# Mutations in a minibinder against a LexA repressor DNA-binding domain-containing protein

The target was a LexA repressor DNA-binding domain-containing protein from Paenibacillus, possibly represented by a single domain.

Target sequence: MKLTSKELRALSYIEQFIEVSKYPPTVRELQIGLGLASTSTAYGYMERLQKKGYIERGENMPRALKVLPYAH

Starting binder sequence: SPVSREEMERIKRRALRLIEELREELERSAGEPEEEVAERLLQRFGDFIGSVPPEAARELRKVMLEAGFGLARTKEEARKGLDRMERALR

Modelled complex:
Amino acid sequence: MKLTSKELRALSYIEQFIEVSKYPPTVRELQIGLGLASTSTAYGYMERLQKKGYIERGENMPRALKVLPYAH
Amino acid sequence: SPVSREEMERIKRRALRLIEELREELERSAGEPEEEVAERLLQRFGDFIGSVPPEAARELRKVMLEAGFGLARTKEEARKGLDRMERALR
């Protein structure tokens, strides 16, 4: 599924964060990294990326996120 | 499905042509807010990534990530990202 530019930017940040830190960002770290006004906005990007098949998220754990290799 | 070497090379040439188009658009964008320009260029490259087979799309996304283009917010950052992607695809 196609990503909007803002979704692609969010995915790019997540991938870069994982590459550098070796673990995924929390919602708050994504918010801060993208310069977003709220964690709700960052959460929305994560939800859309998950619905579109680019990431997978676990429940109730702040770093339970994985970038999926064959979304596109 | 694997992409043949020939198909991958065709896709890379198309990406290189797009990068030149994006560079020209960047240079014509005087007076526009820089973040809006960067977002528009990113959208166009993302649309291209979405138009190619999955194996090629993964390669192009990796190139984009390593070039920093996906996070560019200023014209300088966008130009550097475009230059880095071009070098990676040559």
């Amino acid at each position: 599924m196609k990503l909007t530019s803002k979704e692609l930017r969010a995915l790019s940040y997540i991938e870069q964060f994982i590459e550098v830190s070796k673990y995924p960002p929390t919602v708050r770290e994504l918010q801060i990294g993208l310069g977003l006004a709220s964690t709700s906005t960052a959460y929305g990007y994560m939800e859309r990326l998950q619905k579109k098949g680019y990431i997978e998220r676990g429940e109730n754990m702040p770093r339970a996120l994985k970038v999926l290799p064959y979304a596109h | 499905s694997p992409v043949s070497r020939e198909e991958m090379e065709r896709i890379k040439r198309r990406a290189l042509r797009l990068i030149e188009e994006l560079r020209e658009e960047l240079e014509r964008s005087a007076g526009e807010p820089e973040e809006e320009v960067a977002e528009r260029l990113l959208q166009r490259f993302g649309d291209f990534i979405g138009s190619v087979p999955p194996e090629a799309a993964r390669e192009l996304r990796k190139v984009m990530l390593e070039a920093g283009f996906g996070l560019a917010r200023t014209k300088e950052e966008a130009r550097k990202g475009l230059d880095r992607m071009e070098r990676a695809l040559r």

All structures and outcomes described here were computed predictions, not experimental measurements.

## Arg61Asn

Binder Arg61, in helix 3, lightly brushed target Leu11, Tyr54 and His72. With asparagine in its place, the binder was predicted to bind about as well as the start, which remained the working design. Asn61 rested against target Tyr13 in a different binding pose, so the tie said little about this side chain alone.

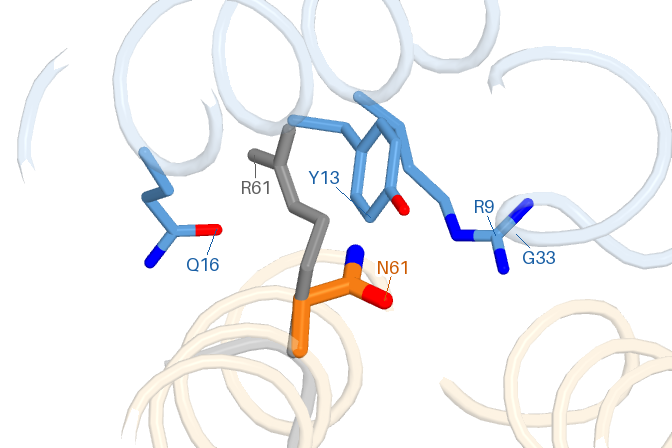
Arg61Asn, with the old binder laid onto the new pose, the old side chain gray, the new one orange, and target Arg9, Tyr13, Gln16 and Gly33 blue. These views use one predicted model apiece and draw its polar contacts as dashes; the discussion ignores those that don't recur across predictions.

## Asp47Ser

In the binder's helix 2, Asp47 made only glancing contact with target Lys2. Against the target, the Asp47Ser variant was predicted to perform worse than the working design and was dropped. It could not be placed reliably on the target. Losing a negative charge near the lysine may have mattered, but so faint a contact offered little explanation.

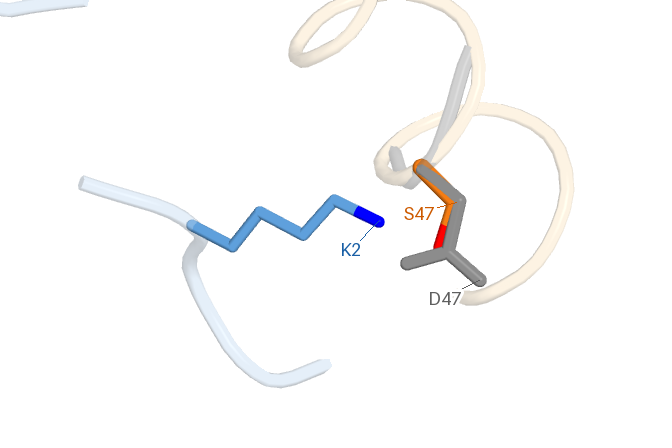
Asp47Ser beside target Lys2, with the variant laid onto the earlier design's pose.

## Leu65Asn

Binder Leu65, in helix 3, lay against target Ser12 and Glu15. On evaluation, Leu65Asn was predicted to bind more strongly and became the working design.

Asn65 hydrogen-bonded to both of those residues and sat against target Ser12 and Gln16, while binder Pro54 gained contact with target Tyr70. Leucine can cover polar groups but cannot hydrogen-bond to them through its side chain, so a similarly sized amide probably suited this polar stretch of helix better.

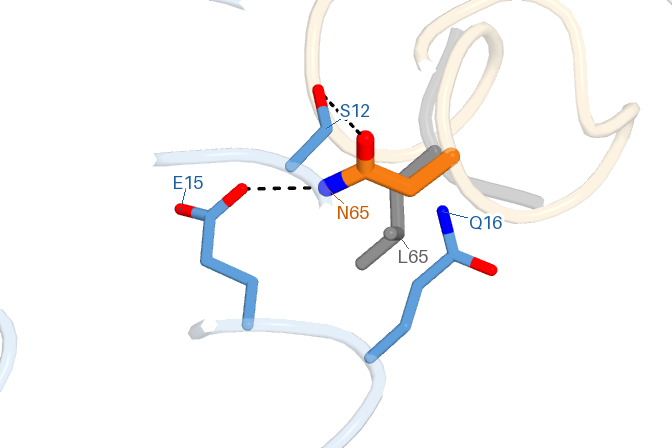
Leu65Asn with target Ser12, Glu15 and Gln16.

## Arg58Ile

Binder Arg58, also in helix 3, leaned on Tyr70 in a target loop. With Arg58Ile in place, predicted binding was about the same, and arginine was retained. Ile58 touched target Pro69 and Tyr70, suggesting that its hydrocarbon surface could substitute for arginine's long side chain without adding a net benefit.

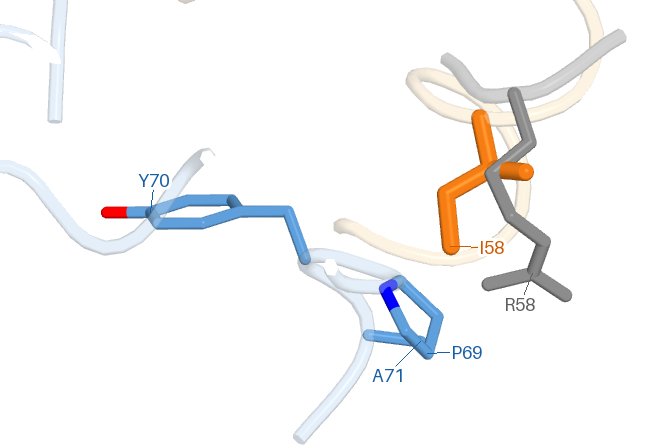
Arg58Ile with target Pro69, Tyr70 and Ala71.

## Ala72Tyr

Ala72, in a binder loop, hydrogen-bonded through its backbone to target Arg9. The Ala72Tyr variant performed worse than the working design in the predictions and was set aside.

The pose shifted, leaving Tyr72 without a consistent target contact. Binder Leu71 lost target Tyr13, although binder Arg61 reached target Leu8. The bulky ring may have displaced the loop: even a backbone hydrogen bond can depend on the attached side chain fitting.

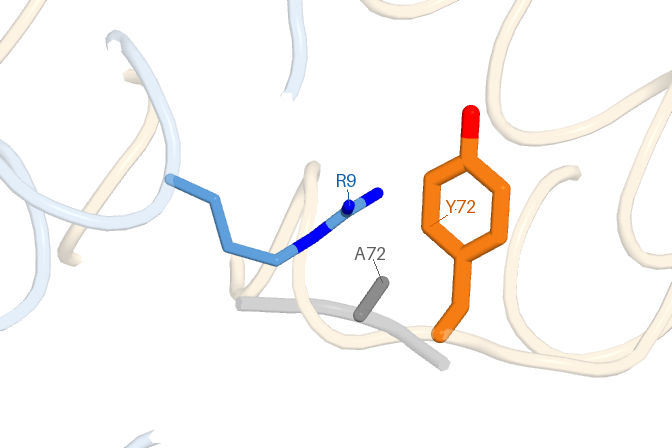
Ala72Tyr beside target Arg9.

## Asp47Glu

This mutation lengthened binder Asp47, which grazed target Lys2, while preserving its charge. The resulting binder was computed to bind more weakly than the working design and was not kept.

Glu47 found no lasting partner on the target, and binder Gln43 lost its hydrogen bond to the target Leu3 backbone and its contact with target Thr4. Together with Asp47Ser, this suggested that aspartate's particular geometry mattered and charge alone was insufficient.

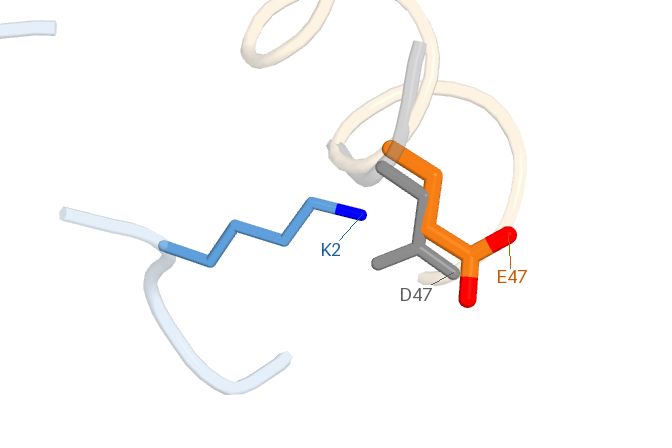
Asp47Glu beside target Lys2.

## Leu71Val

Binder loop residue Leu71 rested against target Arg9, Ser12 and Tyr13, and its backbone hydrogen-bonded to that arginine. With valine there, the binder was expected to bind worse, so leucine stayed. No dependable pose emerged. Valine is shorter and branches nearer the backbone, which might have reduced its reach or altered the loop's shape.

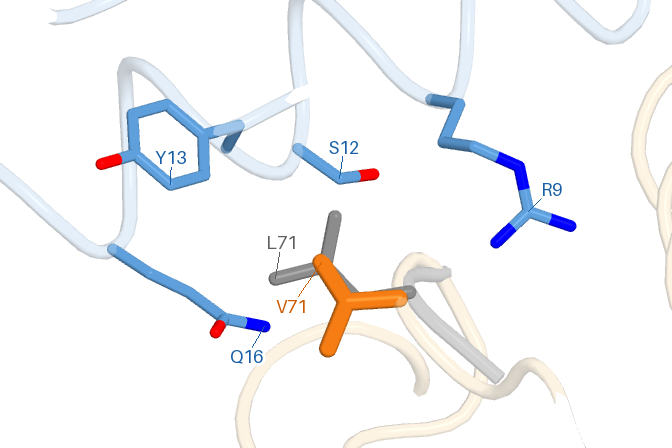
Leu71Val with target Arg9, Ser12, Tyr13 and Gln16.

## Leu42Tyr

Binder Leu42, in helix 2, nestled against Ser5, Leu8 and Arg9 on a target helix. The Leu42Tyr variant was predicted to perform far worse than the working design and was discarded. Its placement was too uncertain to assign contacts. A large, rigid ring with a hydroxyl probably fitted poorly between the two helices.

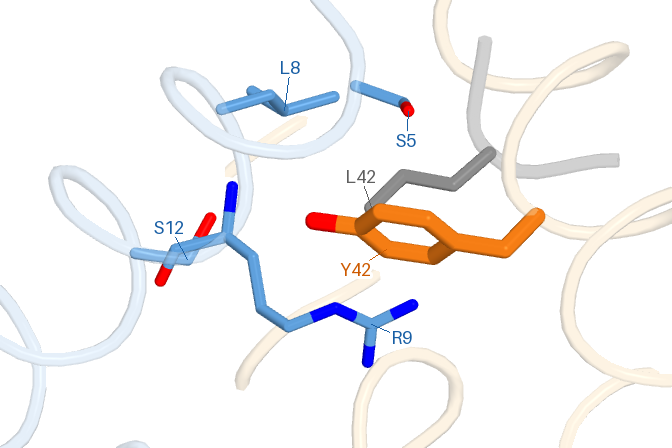
Leu42Tyr with target Ser5, Leu8, Arg9 and Ser12.

## Leu42His

Histidine next replaced the same binder leucine, which touched target Ser5, Leu8 and Arg9. When evaluated, this binder had far weaker predicted binding than the working design, and Leu42 remained. Again, no pose could be trusted. Histidine is smaller than tyrosine but also flat and partly polar, suggesting a preference for leucine's shape and nonpolar character.

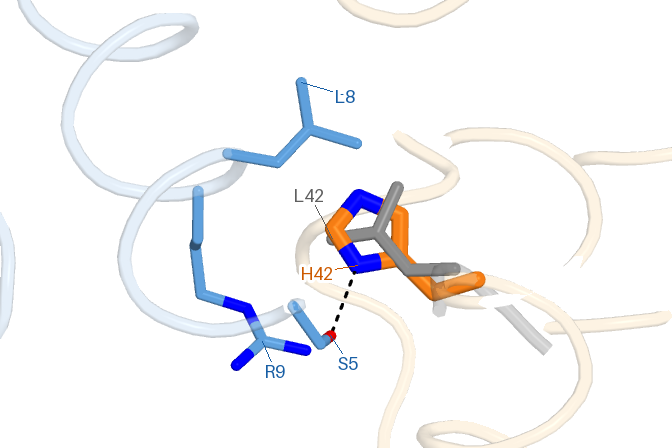
Leu42His with target Ser5, Leu8 and Arg9.

## Leu71Gln

This mutation put an amide in place of binder Leu71, which contacted target Arg9, Ser12 and Tyr13. With Leu71Gln in place, modelled binding roughly matched the working design, which stayed unchanged.

Gln71 only skimmed target Arg9, Ser12 and Leu34. However, binder Pro54 gained contact with target His72, and the binder Asn65 backbone hydrogen-bonded to target Gln16. These gains may have offset the looser loop contacts.

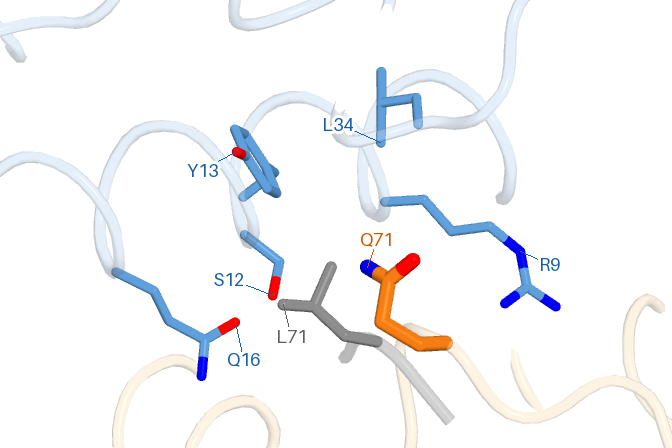
Leu71Gln with target Arg9, Ser12, Tyr13, Gln16 and Leu34.

## Leu71Thr

Binder Leu71, lying across target Arg9, Ser12 and Tyr13, was then changed to threonine. Against the target, this variant was predicted to fare worse than the working design and was dropped.

Thr71 made only faint contacts with target Arg9, Ser12, Tyr13 and Gln16, and binder Pro54 lost target Tyr70. Since polar glutamine was tolerated, the likelier problem was the shape threonine shares with valine: short and branched at the beta carbon.

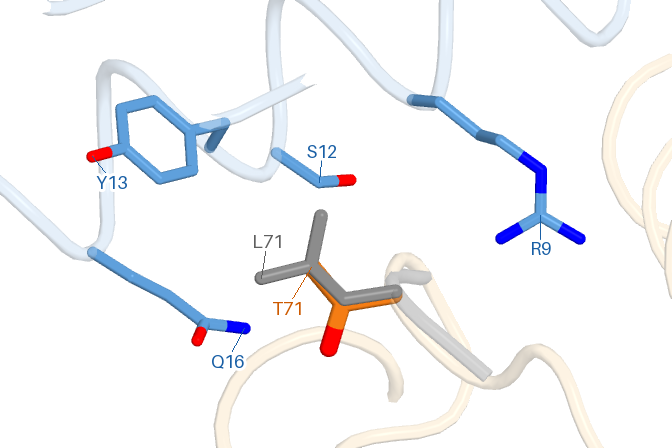
Leu71Thr with target Arg9, Ser12, Tyr13 and Gln16.

## Glu39Arg

Binder Glu39, in helix 2, touched target Ser5 and Lys6, forming a hydrogen bond with the serine and a salt bridge with the lysine. Glu39Arg was computed to bind more weakly than the working design and was not adopted.

Arg39 merely lay against target Lys6, and binder Gln43 lost its hydrogen bond to the target Leu3 backbone. A positive charge near target Lys6 and Arg9 probably introduced repulsion.

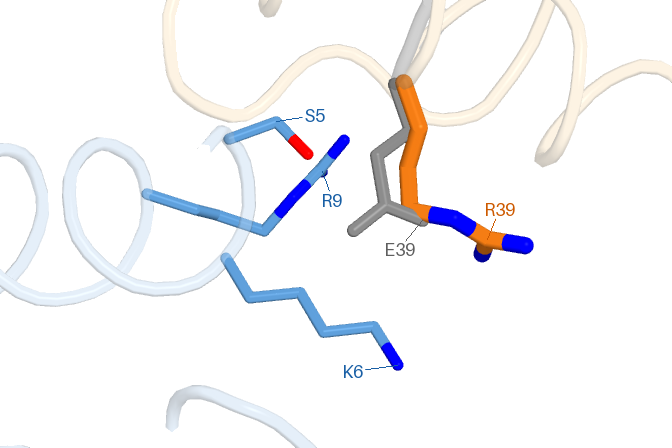
Glu39Arg with target Ser5, Lys6 and Arg9.

## Ile49Leu

Binder Ile49, in helix 2, had no persistent contact with the target. With Ile49Leu in place, the binder was predicted to bind far better, and it became the working design, retaining Asn65.

Leu49 now met target Leu8, which binder Leu42 also touched. Isoleucine and leucine are isomers, so the gain likely came from shape. Moving the branch one carbon outward may have brought a methyl group within reach, and leucine is also generally more favorable in helices.

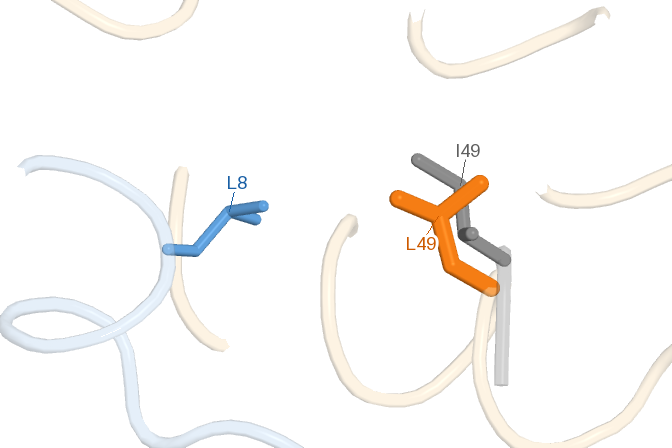
Ile49Leu beside target Leu8.

## Gly46Ala

Binder Gly46, about one helical turn from Leu49, scarcely reached target Leu8. The Gly46Ala variant performed better than the working design in the predictions and replaced it, carrying Leu49 and Asn65 forward.

Ala46 pressed against target Leu8, and binder Gln43 gained a hydrogen bond to target Ser5. The added methyl group plausibly filled a small gap, while replacing flexible glycine may have steadied helix 2.

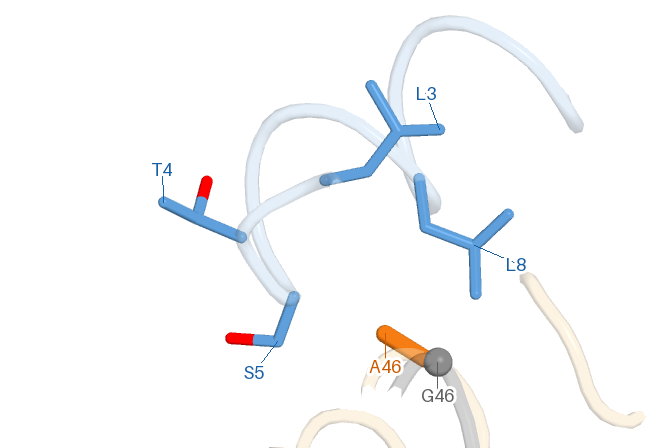
Gly46Ala with target Leu3, Thr4, Ser5 and Leu8.

## Glu39Asp

Binder Glu39 now formed salt bridges with target Lys6 and Arg9, and hydrogen bonds with target Ser5 and the Lys6 backbone. On evaluation, Glu39Asp was predicted to bind about as strongly as the working design, so glutamate stayed.

The shorter Asp39 kept only the salt bridges. Binder Gln43 exchanged a hydrogen bond to target Ser5 for one to the target Leu3 backbone. Glutamate's additional contacts apparently brought little net advantage.

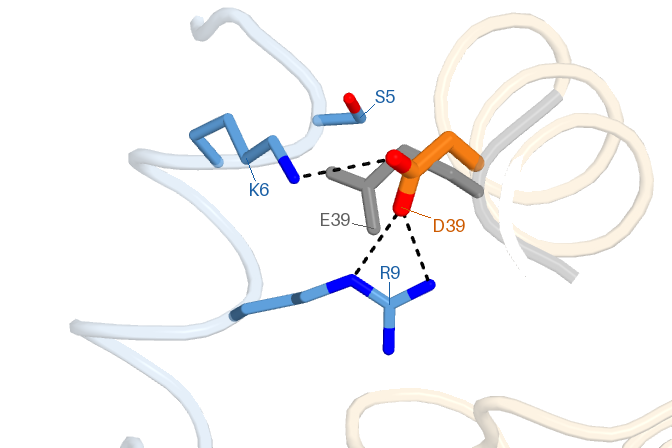
Glu39Asp with target Ser5, Lys6 and Arg9.

## Glu39Leu

Leucine removed the charge of binder Glu39, which engaged target Ser5, Lys6 and Arg9. With this mutation, expected binding was about the same, and the working design stood.

Leu39 leaned on target Lys6, and binder Gln43 again switched a hydrogen bond from target Ser5 to the Leu3 backbone. Target Arg9 lost hydrogen bonds to the backbones of binder Gly70 and Leu71 but gained a salt bridge with binder Glu35. That neighboring acid may have compensated for the missing one.

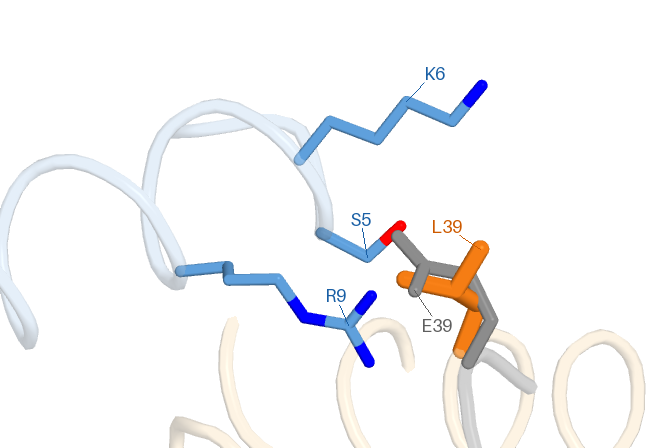
Glu39Leu with target Ser5, Lys6 and Arg9.

## Arg61Met

By this stage, binder Arg61 lay along target Leu8, Leu11 and Glu15, forming a salt bridge with the glutamate. Against the target, Arg61Met was predicted to perform worse than the working design and was set aside.

Met61 touched target Tyr54 instead, and binder Asn65 lost contact with target Gln16. Binder Arg58 gained contact with target Tyr70, as did binder Leu71 with target Ser12 and Gln16. These gains probably could not replace arginine's charge pairing and broad contact. Arg61Asn may have been tolerated earlier because arginine was then only loosely engaged.

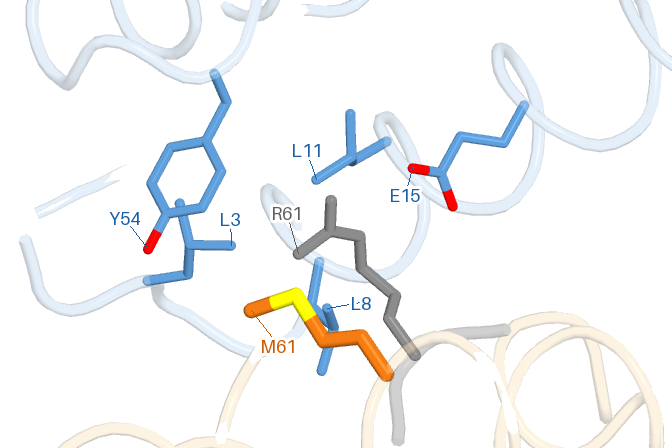
Arg61Met with target Leu3, Leu8, Leu11, Glu15 and Tyr54.

## Leu42Ala

This mutation trimmed binder Leu42, seated against target Ser5, Leu8 and Arg9, to a methyl side chain. The resulting binder was computed to bind far more weakly than the working design and was discarded.

Ala42 only grazed target Ser5 and Leu8. Binder Glu39 also lost its close fit against target Ser5, its hydrogen bond to the target Lys6 backbone and its salt bridge with target Arg9. Alanine likely left a cavity that loosened the surrounding interface.

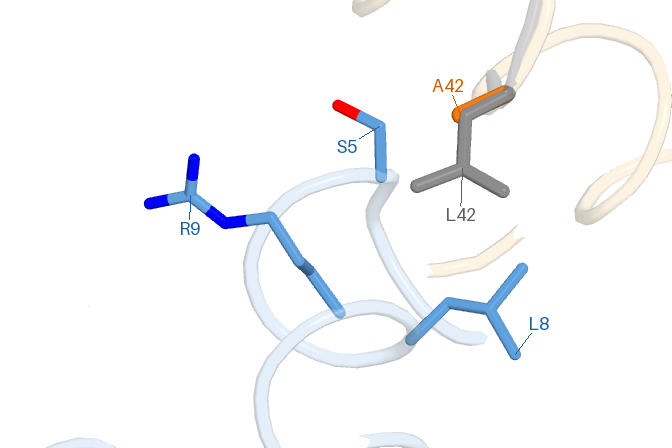
Leu42Ala with target Ser5, Leu8 and Arg9.

## Gly46Ala + Ile49Leu + Leu65Asn

The best design overall carried Gly46Ala + Ile49Leu + Leu65Asn. It was predicted to bind far better than the start, and its interface was modelled with confidence.

Final binder sequence: SPVSREEMERIKRRALRLIEELREELERSAGEPEEEVAERLLQRFADFLGSVPPEAARELRKVMNEAGFGLARTKEEARKGLDRMERALR

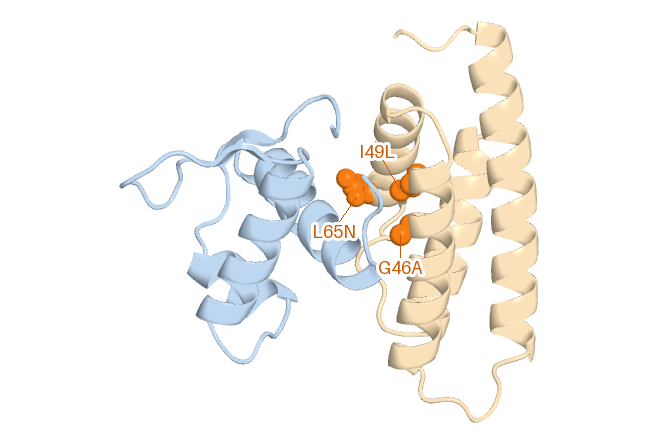
The whole final complex, with the target pale blue, the binder pale orange and the side chains that differ from the start as orange spheres.

## What this target wants from a binder

The predictions favored a closely fitted nonpolar surface around target Leu8, supplied by binder Leu42, Ala46, Leu49 and Met64. Shape appeared crucial: tyrosine, histidine and alanine were all very costly at position 42, while alanine outperformed glycine at 46 and leucine far outperformed isoleucine at 49.

Beside that patch, they favored polar partners for target Ser12 and Glu15, with binder Asn65 providing hydrogen bonds and Arg61 a salt bridge. Nonpolar leucine at 65 and methionine at 61 did less well. Binder position 39 accepted either acid or leucine, but arginine was disfavored near target Lys6 and Arg9.

The binder loop from Gly70 to Ala72 held target Arg9 through backbone hydrogen bonds. There, the predictions favored leucine or glutamine at 71 and alanine at 72, avoiding short beta-branched residues at the former and bulky tyrosine at the latter. They also favored keeping binder Asp47, although its contacts did not explain why.